Q: What is the target, and where does the binder sit?

A: The target is a DUF317 domain-containing protein from Streptomyces, possibly just one domain of it. The site is a mostly helical surface, with an adjoining loop and strand.

Q: Here is the target sequence: MTLDHLIDALCAPNQALVLPRGFTAPHSYRGFFDELAFEPTEGVSVGAMLGDAWSARGETFTGYKGGEYTMTGDTPCWLALHGSNGGEEITPELLARMIAAGTLPTTPATA

And here is the starting minibinder, 94 residues long: PSEELEERLEELLRAFRDVKRNFKKIFREGDLGAYRRFLKGLEKNLEVVDYMPPEDRKEFLEIYERFKRGEFTIYGQYRIDKAADALLEAVRRQ

Predicted structure:
Amino acid sequence: MTLDHLIDALCAPNQALVLPRGFTAPHSYRGFFDELAFEPTEGVSVGAMLGDAWSARGETFTGYKGGEYTMTGDTPCWLALHGSNGGEEITPELLARMIAAGTLPTTPATA
Amino acid sequence: PSEELEERLEELLRAFRDVKRNFKKIFREGDLGAYRRFLKGLEKNLEVVDYMPPEDRKEFLEIYERFKRGEFTIYGQYRIDKAADALLEAVRRQ
């Protein structure tokens, strides 16, 4: 899915929802340097994921081989470790499974 | 008007990048000066909304009014950024 589709999808759920499988930390995807990847990360809130996706929109990243790439709303998004050309594209189906596994914390999450 | 509109949109988008870069200073450290600068940049270039589709113009102005009251949200900023980006892209294709 594109970065704009990802941001829109992350705005709908409860922002305090914590996902066993989520992502953080945007970076240039080594598979396609002009595309965006996020580090697979356990136990992250939807709100934190939204903040990371939002921060990447319009930002310039350095590719693995040193090129500069500006990420836009039309940029495809991936789950991949930094420097890996593996991983998987974030699809609506994958994101829906991540969200469906989420739970609300027993205490309110702080902002 | 196309060249002037593009310049105003570029200035507006710079203000949006600045609020992203200063997010912690503004909202965790209480740097009200940086927030006021963001609002001034937004207000200075607000007439760009007159070139947007009507639904985008309406949403942009509603978000601007919330931000004037100090009711900043990430999604609100994302929406006005996206609308400005789309308009700039359309202007540049012409």
């Amino acid at each position: 899915m594109t970065l704009d589709h990802l941001i829109d999808a992350l705005c709908a759920p409860n922002q305090a929802l914590v996902l066993p499988r989520g992502f953080t930390a945007p970076h240039s995807y080594r598979g396609f340097f002009d595309e965006l990847a996020f580090e697979p990360t356990e136990g992250v809130s939807v709100g934190a994921m939204l903040g990371d996706a939002w921060s990447a929109r319009g930002e310039t990243f350095t590719g693995y081989k040193g090129g500069e790439y500006t990420m836009t709303g039309d940029t495809p998004c991936w789950l991949a470790l930094h420097g890996s050309n593996g991983g998987e594209e974030i699809t609506p189906e994958l994101l829906a499974r991540m969200i469906a596994a989420g739970t609300l914390p027993t205490t309110p999450a702080t902002a | 008007p196309s060249e002037e509109l593009e310049e105003r949109l570029e200035e507006l988008l710079r203000a949006f990048r600045d609020v992203k870069r200063n997010f912690k200073k503004i909202f965790r450290e209480g740097d009200l000066g940086a927030y006021r600068r963001f609002l001034k940049g937004l207000e200075k270039n607000l007439e760009v909304v007159d070139y947007m589709p009507p639904e985008d113009r309406k949403e942009f102005l509603e978000i601007y009014e919330r931000f004037k009251r100090g009711e900043f949200t990430i999604y609100g900023q994302y929406r006005i950024d996206k609308a400005a980006d789309a308009l700039l892209e359309a202007v540049r294709r012409q």

How do they fit together?

A: All structures and binding effects here come from computation, so none should be taken as a measurement. The binder uses helices 1 and 4. Its K20, F23, I74 and Q77 gather around target W54, while its D81 and D85 form salt bridges with target R57. Binder Y75, Y78 and K82 reach the target helix bearing D4, I7, D8 and C11.

Q: What does F23->Y do in the first round?

A: It gives a predicted gain and becomes the current lead. On helix 1, phenylalanine packs only against target W54. Tyrosine keeps that contact, also meets target G51 and S55, and hydrogen-bonds to target D52. The added hydroxyl probably suits this polar edge of the site, although binder K20 gives up a hydrogen bond to the W54 backbone.

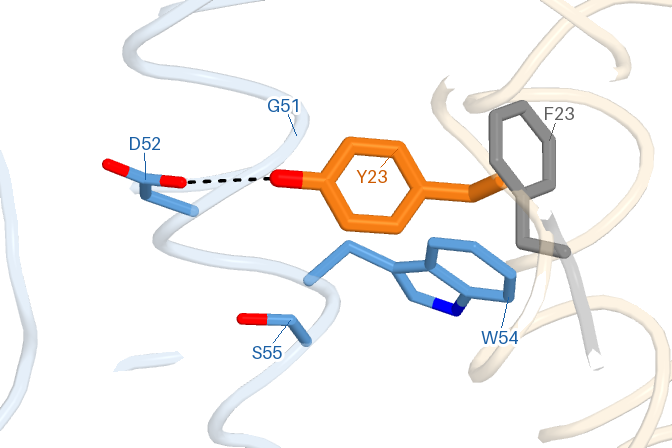
F23->Y beside target G51, D52, W54 and S55, with the old side chain gray, the new one orange and target residues blue. The close-ups each come from a single predicted structure, whose polar contacts are dashed; the text goes by what most predictions agree on, which may be fewer bonds.

Q: With Y23 in place, what about V19->G + I74->L?

A: The pair brings a large predicted loss. In the current lead, binder V19 grazes target W54 and binder I74 rests against target L50 and W54; the variant has no reliable bound position. Glycine may destabilize helix 1, and leucine may fit differently, but their effects cannot be separated.

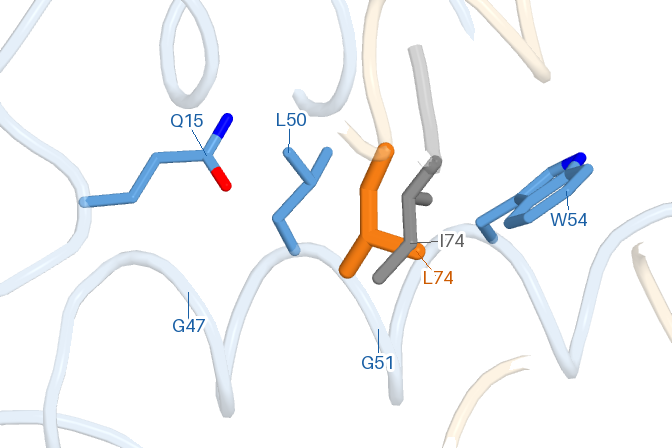
I74->L with target Q15, G47, L50, G51 and W54.

Q: How does K82->V fare?

A: A large loss is predicted. This helix 4 lysine forms a salt bridge with target D4, though it also lies near the positive target R57. Valine removes both the attraction and the possible repulsion, and the binder can no longer be placed with confidence. Lysine's reach and charge seem worth more than they cost.

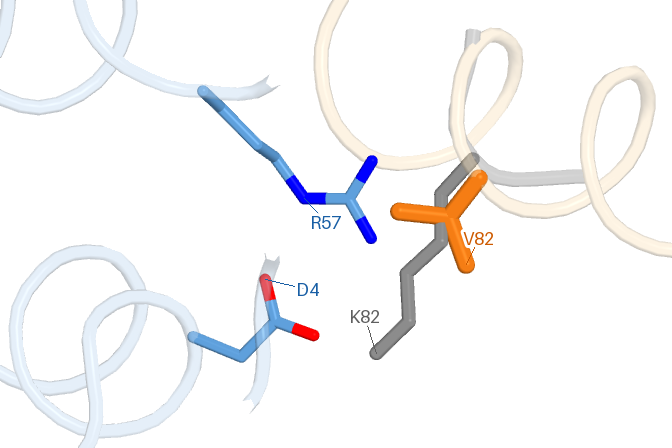
K82->V laid onto the earlier design's pose, near target D4 and R57.

Q: And I74->T?

A: That is also a large predicted loss. Isoleucine supplies a hydrophobic surface to target L50 and W54. Threonine is similarly branched but smaller and polar, and no dependable complex emerges with it. This patch probably needs the fuller nonpolar side chain.

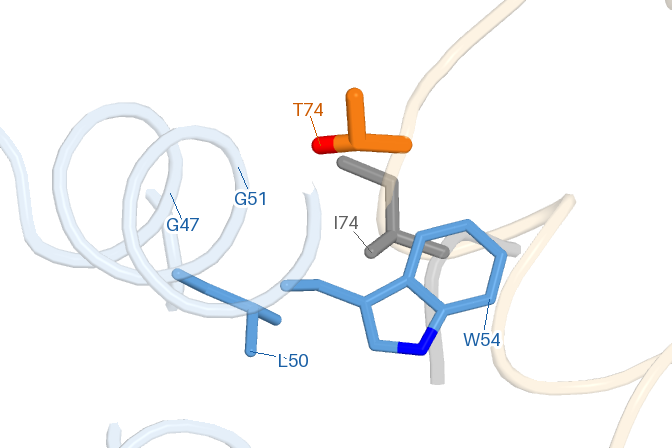
I74->T among target G47, L50, G51 and W54.

Q: What happens with Q77->F?

A: This round yields a large predicted gain, and F77 joins Y23 in the current lead. Both side chains lie against target W54 from helix 4, but an aromatic ring is plausibly a better partner for tryptophan than a polar amide. The binder's neighboring residues adjust too: V19 now packs against W54, D81 hydrogen-bonds to it, and Y23 trades its W54 contact for a hydrogen bond to the backbone of target D52.

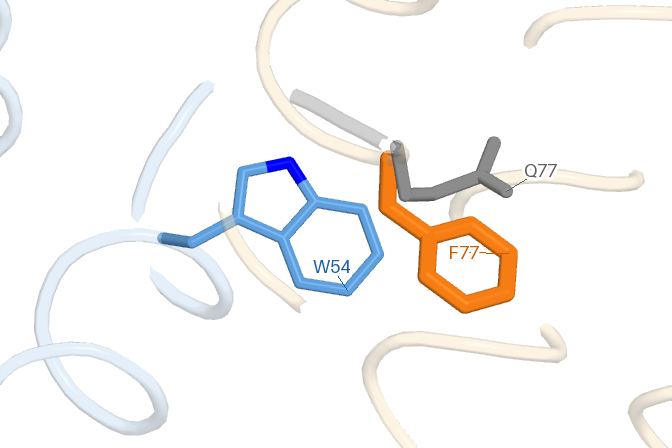
Q77->F next to target W54.

Q: What comes of K20->L?

A: The result is a large predicted loss. From helix 1, lysine lays its chain along target W54 and S55 and hydrogen-bonds to the backbone of target R57. Leucine is hydrophobic but its side chain cannot donate that bond, which may be why the variant's placement is uncertain.

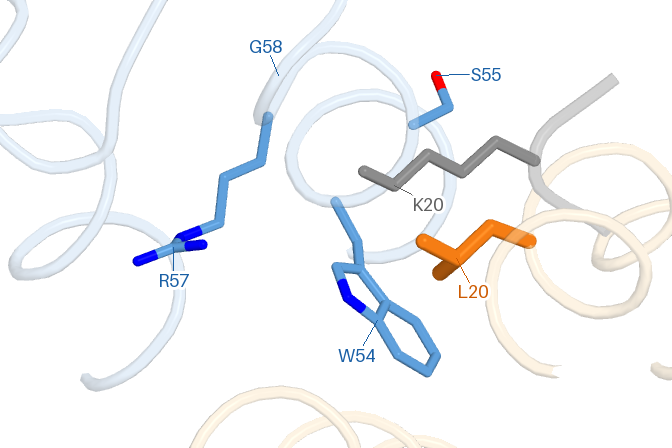
K20->L with target W54, S55, R57 and G58.

Q: How does D81->E compare?

A: Predicted binding is essentially unchanged, so the current lead keeps D81. Either acid hydrogen-bonds to target W54 from helix 4. The longer glutamate adds a salt bridge to target R57, and binder F16 settles against W54, but these extra contacts bring no evident benefit.

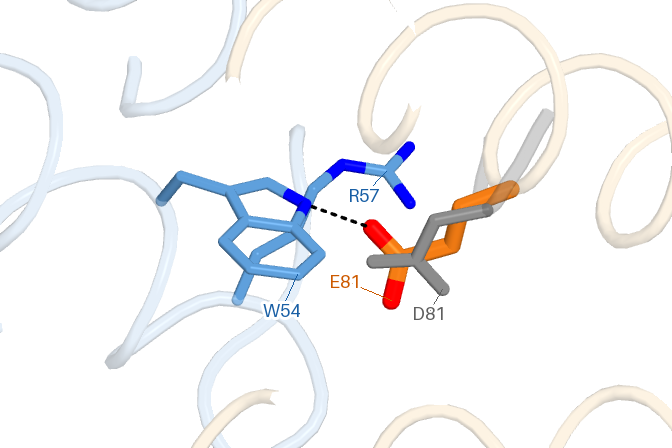
D81->E beside target W54 and R57.

Q: What about Y23->G + D85->N?

A: Together they produce a large predicted loss, with no convincing bound arrangement. Glycine removes the tyrosine that covers target G51, D52 and S55 and hydrogen-bonds to D52. Asparagine removes the charge that pairs helix 4 with target R57 at this position. Either substitution, or both, could be responsible.

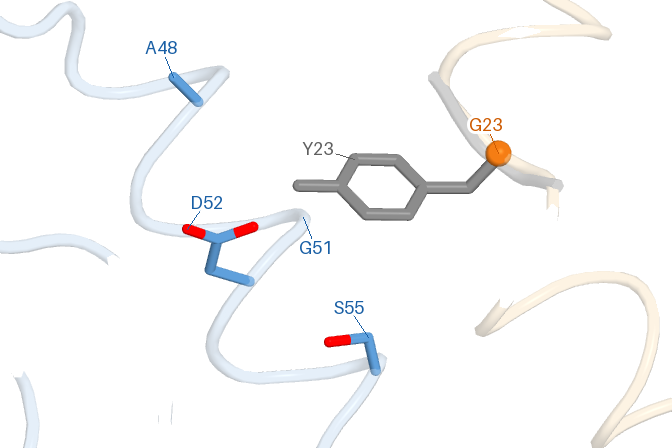
Y23->G laid onto the earlier design's pose, with target A48, G51, D52 and S55.

Q: And D85->K on its own?

A: Again the predicted loss is large. The aspartate's salt bridge to target R57 is gone, and how the variant docks is unresolved. A positive lysine facing arginine would be expected to turn attraction into repulsion.

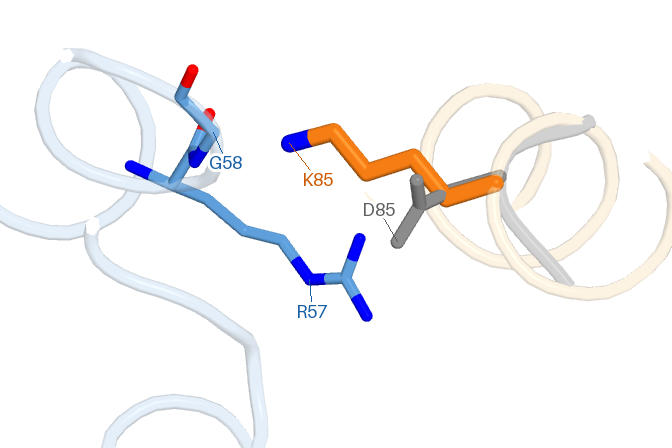
D85->K laid onto the earlier design's pose, near target R57 and G58.

Q: Where does Y23->S + K24->L come out?

A: It comes out as a large predicted loss, without a trustworthy binding geometry. Serine retains a hydroxyl but lacks the ring that carries it toward target D52 and packs against target G51 and S55. Binder K24 only brushes D52, yet this round cannot rule out a cost from replacing it.

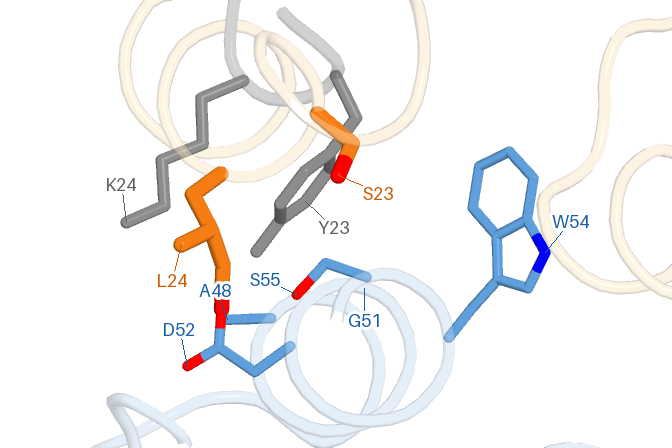
Y23->S + K24->L with target A48, G51, D52, W54 and S55.

Q: What is the effect of F16->L + Y75->E?

A: A gain is predicted, and both substitutions enter the current lead. On helix 1, L16 packs against target W54, which phenylalanine only skimmed. On helix 4, E75 keeps the contact with target C11 but loses tyrosine's hydrogen bond to target D8. D8 finds other partners: binder Y78 packs against it and hydrogen-bonds to it, and binder R79 forms a salt bridge with it. The benefit could come from the packing, the rearranged polar network, or both.

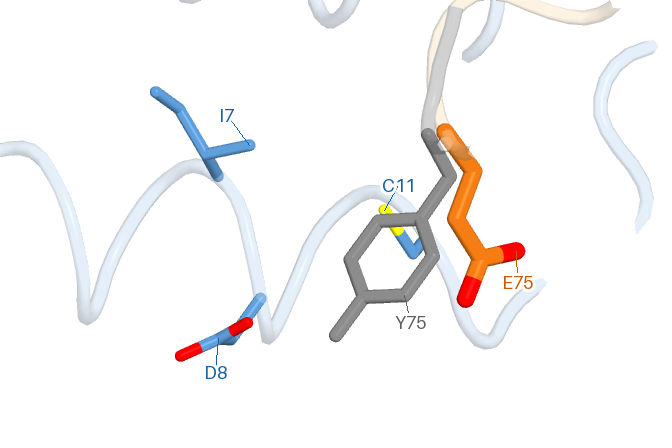
Y75->E beside target I7, D8 and C11.

Q: From that design, what does D85->L do?

A: It causes a large predicted loss. Leucine hardly reaches target R57 and cannot form the salt bridge. Other contacts go as well: binder L16 with target W54, binder R17 with target E59, and the hydrogen bond from binder Y78 to target D8. A new salt bridge between binder K20 and E59 does not compensate. Alongside the lysine result, this suggests that position 85 needs its negative charge.

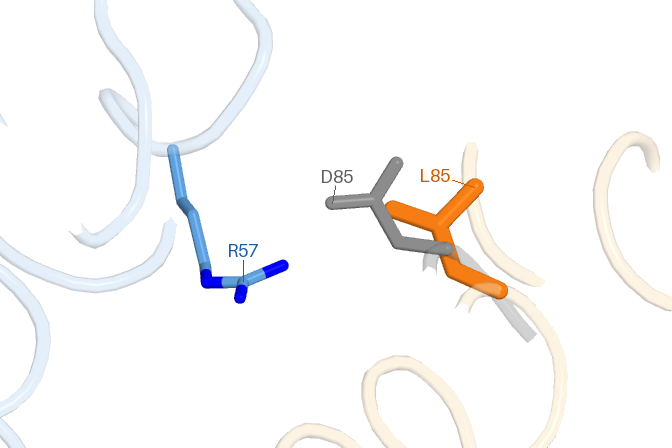
D85->L next to target R57.

Q: How about K24->N?

A: This round shows a predicted loss, though a more moderate one. The helix 1 lysine has only a glancing contact with target D52, and asparagine has no stable contact at all. Longer-range attraction to the acid may matter, but the contacts explain little here.

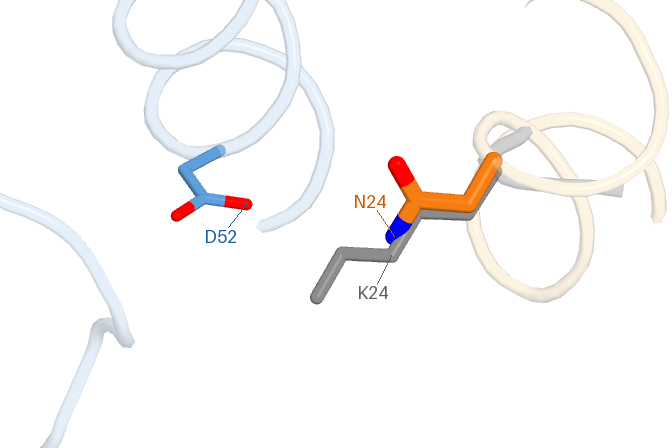
K24->N near target D52.

Q: What follows from L16->R?

A: A large predicted loss follows. Leucine's packing against target W54 gives way to a positive charge near target R57. Binder Y78 also loses its hydrogen bond to target D4, and binder K82 its packing against R57. Repulsion and lost hydrophobic contact probably both contribute.

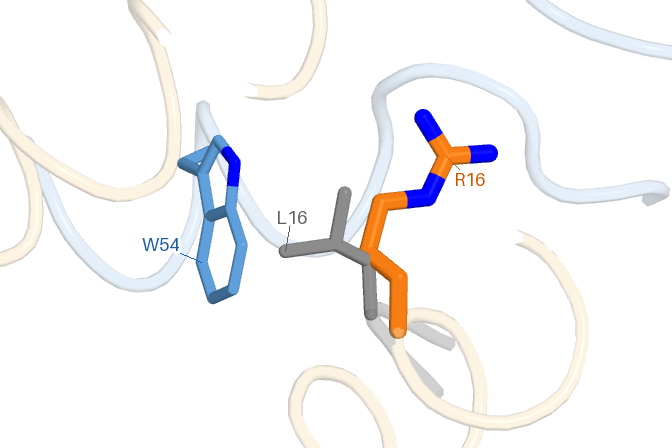
L16->R beside target W54.

Q: What does K20->D give?

A: It gives a large predicted loss and no well-defined complex. Aspartate is likely too short to lie along target W54 and S55, and its side chain cannot donate lysine's hydrogen bond to the backbone of target R57. Since leucine also fares poorly, the position appears to need both length and a donor at the tip.

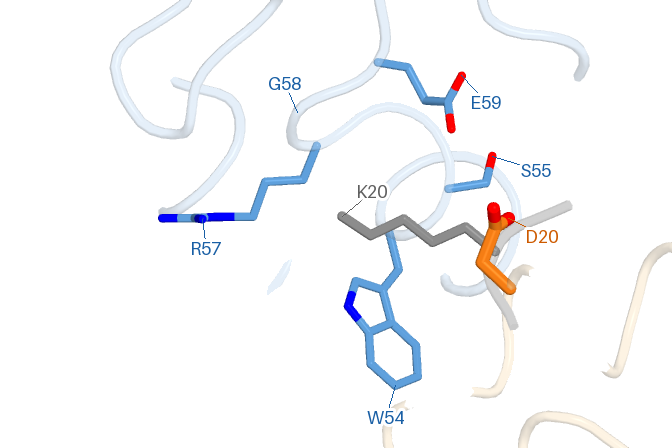
K20->D with target W54, S55, R57, G58 and E59.

Q: And F77->I?

A: The substitution carries a large predicted loss. Isoleucine still touches target W54, but binder L16 and V19 no longer pack there, and binder K20 replaces R17 against target E59. Hydrophobicity alone seems insufficient; the flat ring may organize the surrounding packing.

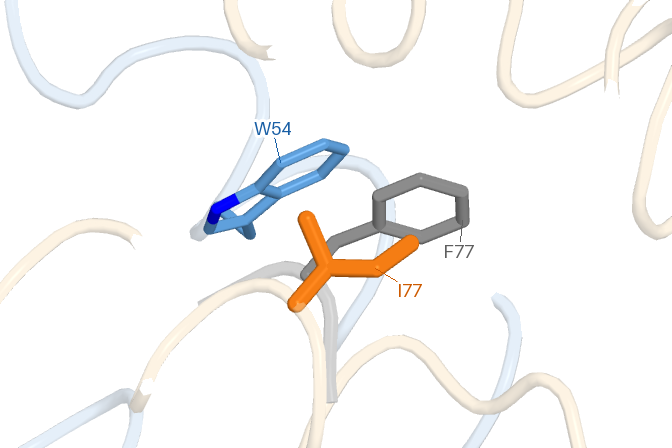
F77->I next to target W54.

Q: Which design is best overall?

A: The one carrying F16->L + F23->Y + Y75->E + Q77->F, a large predicted gain over the start, with a confidently modelled interface.

Its sequence is: PSEELEERLEELLRALRDVKRNYKKIFREGDLGAYRRFLKGLEKNLEVVDYMPPEDRKEFLEIYERFKRGEFTIEGFYRIDKAADALLEAVRRQ

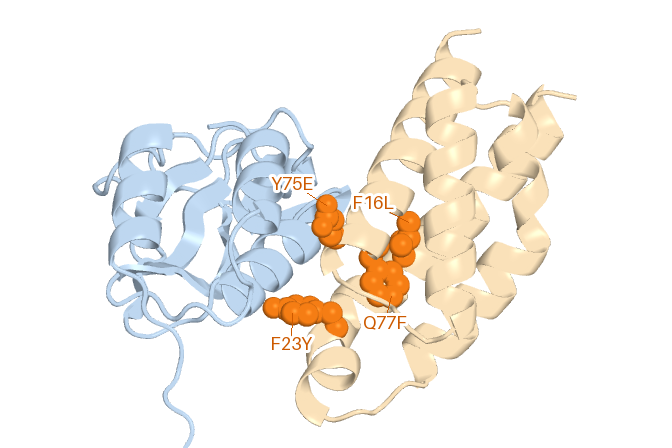
The whole final complex, with the target pale blue, the binder pale orange and side chains that differ from the start as orange spheres.

Q: So what does this target want from a binder?

A: The predictions favor a close nonpolar fit around target W54, with an aromatic ring at binder position 77 and aliphatic side chains at 16, 19 and 74. At the rim they favor residues that both pack and hydrogen-bond: binder Y23 toward target D52, and binder K20 toward the backbone of target R57.

They also favor matched charges, with acids at binder 81 and 85 facing target R57, and lysine retained at 24 and 82. Binder Y78 engages target D4 and D8, with binder R79 also pairing with D8 and binder R21 with target E59, though no substitution tests these positions. L16 and E75 are supported as a gain only together. The changes to avoid are removing the acid at 85, putting a positive charge at 16, making 74 small and polar, shortening K20 or K82, and losing the ring at 77 or, probably, at 23.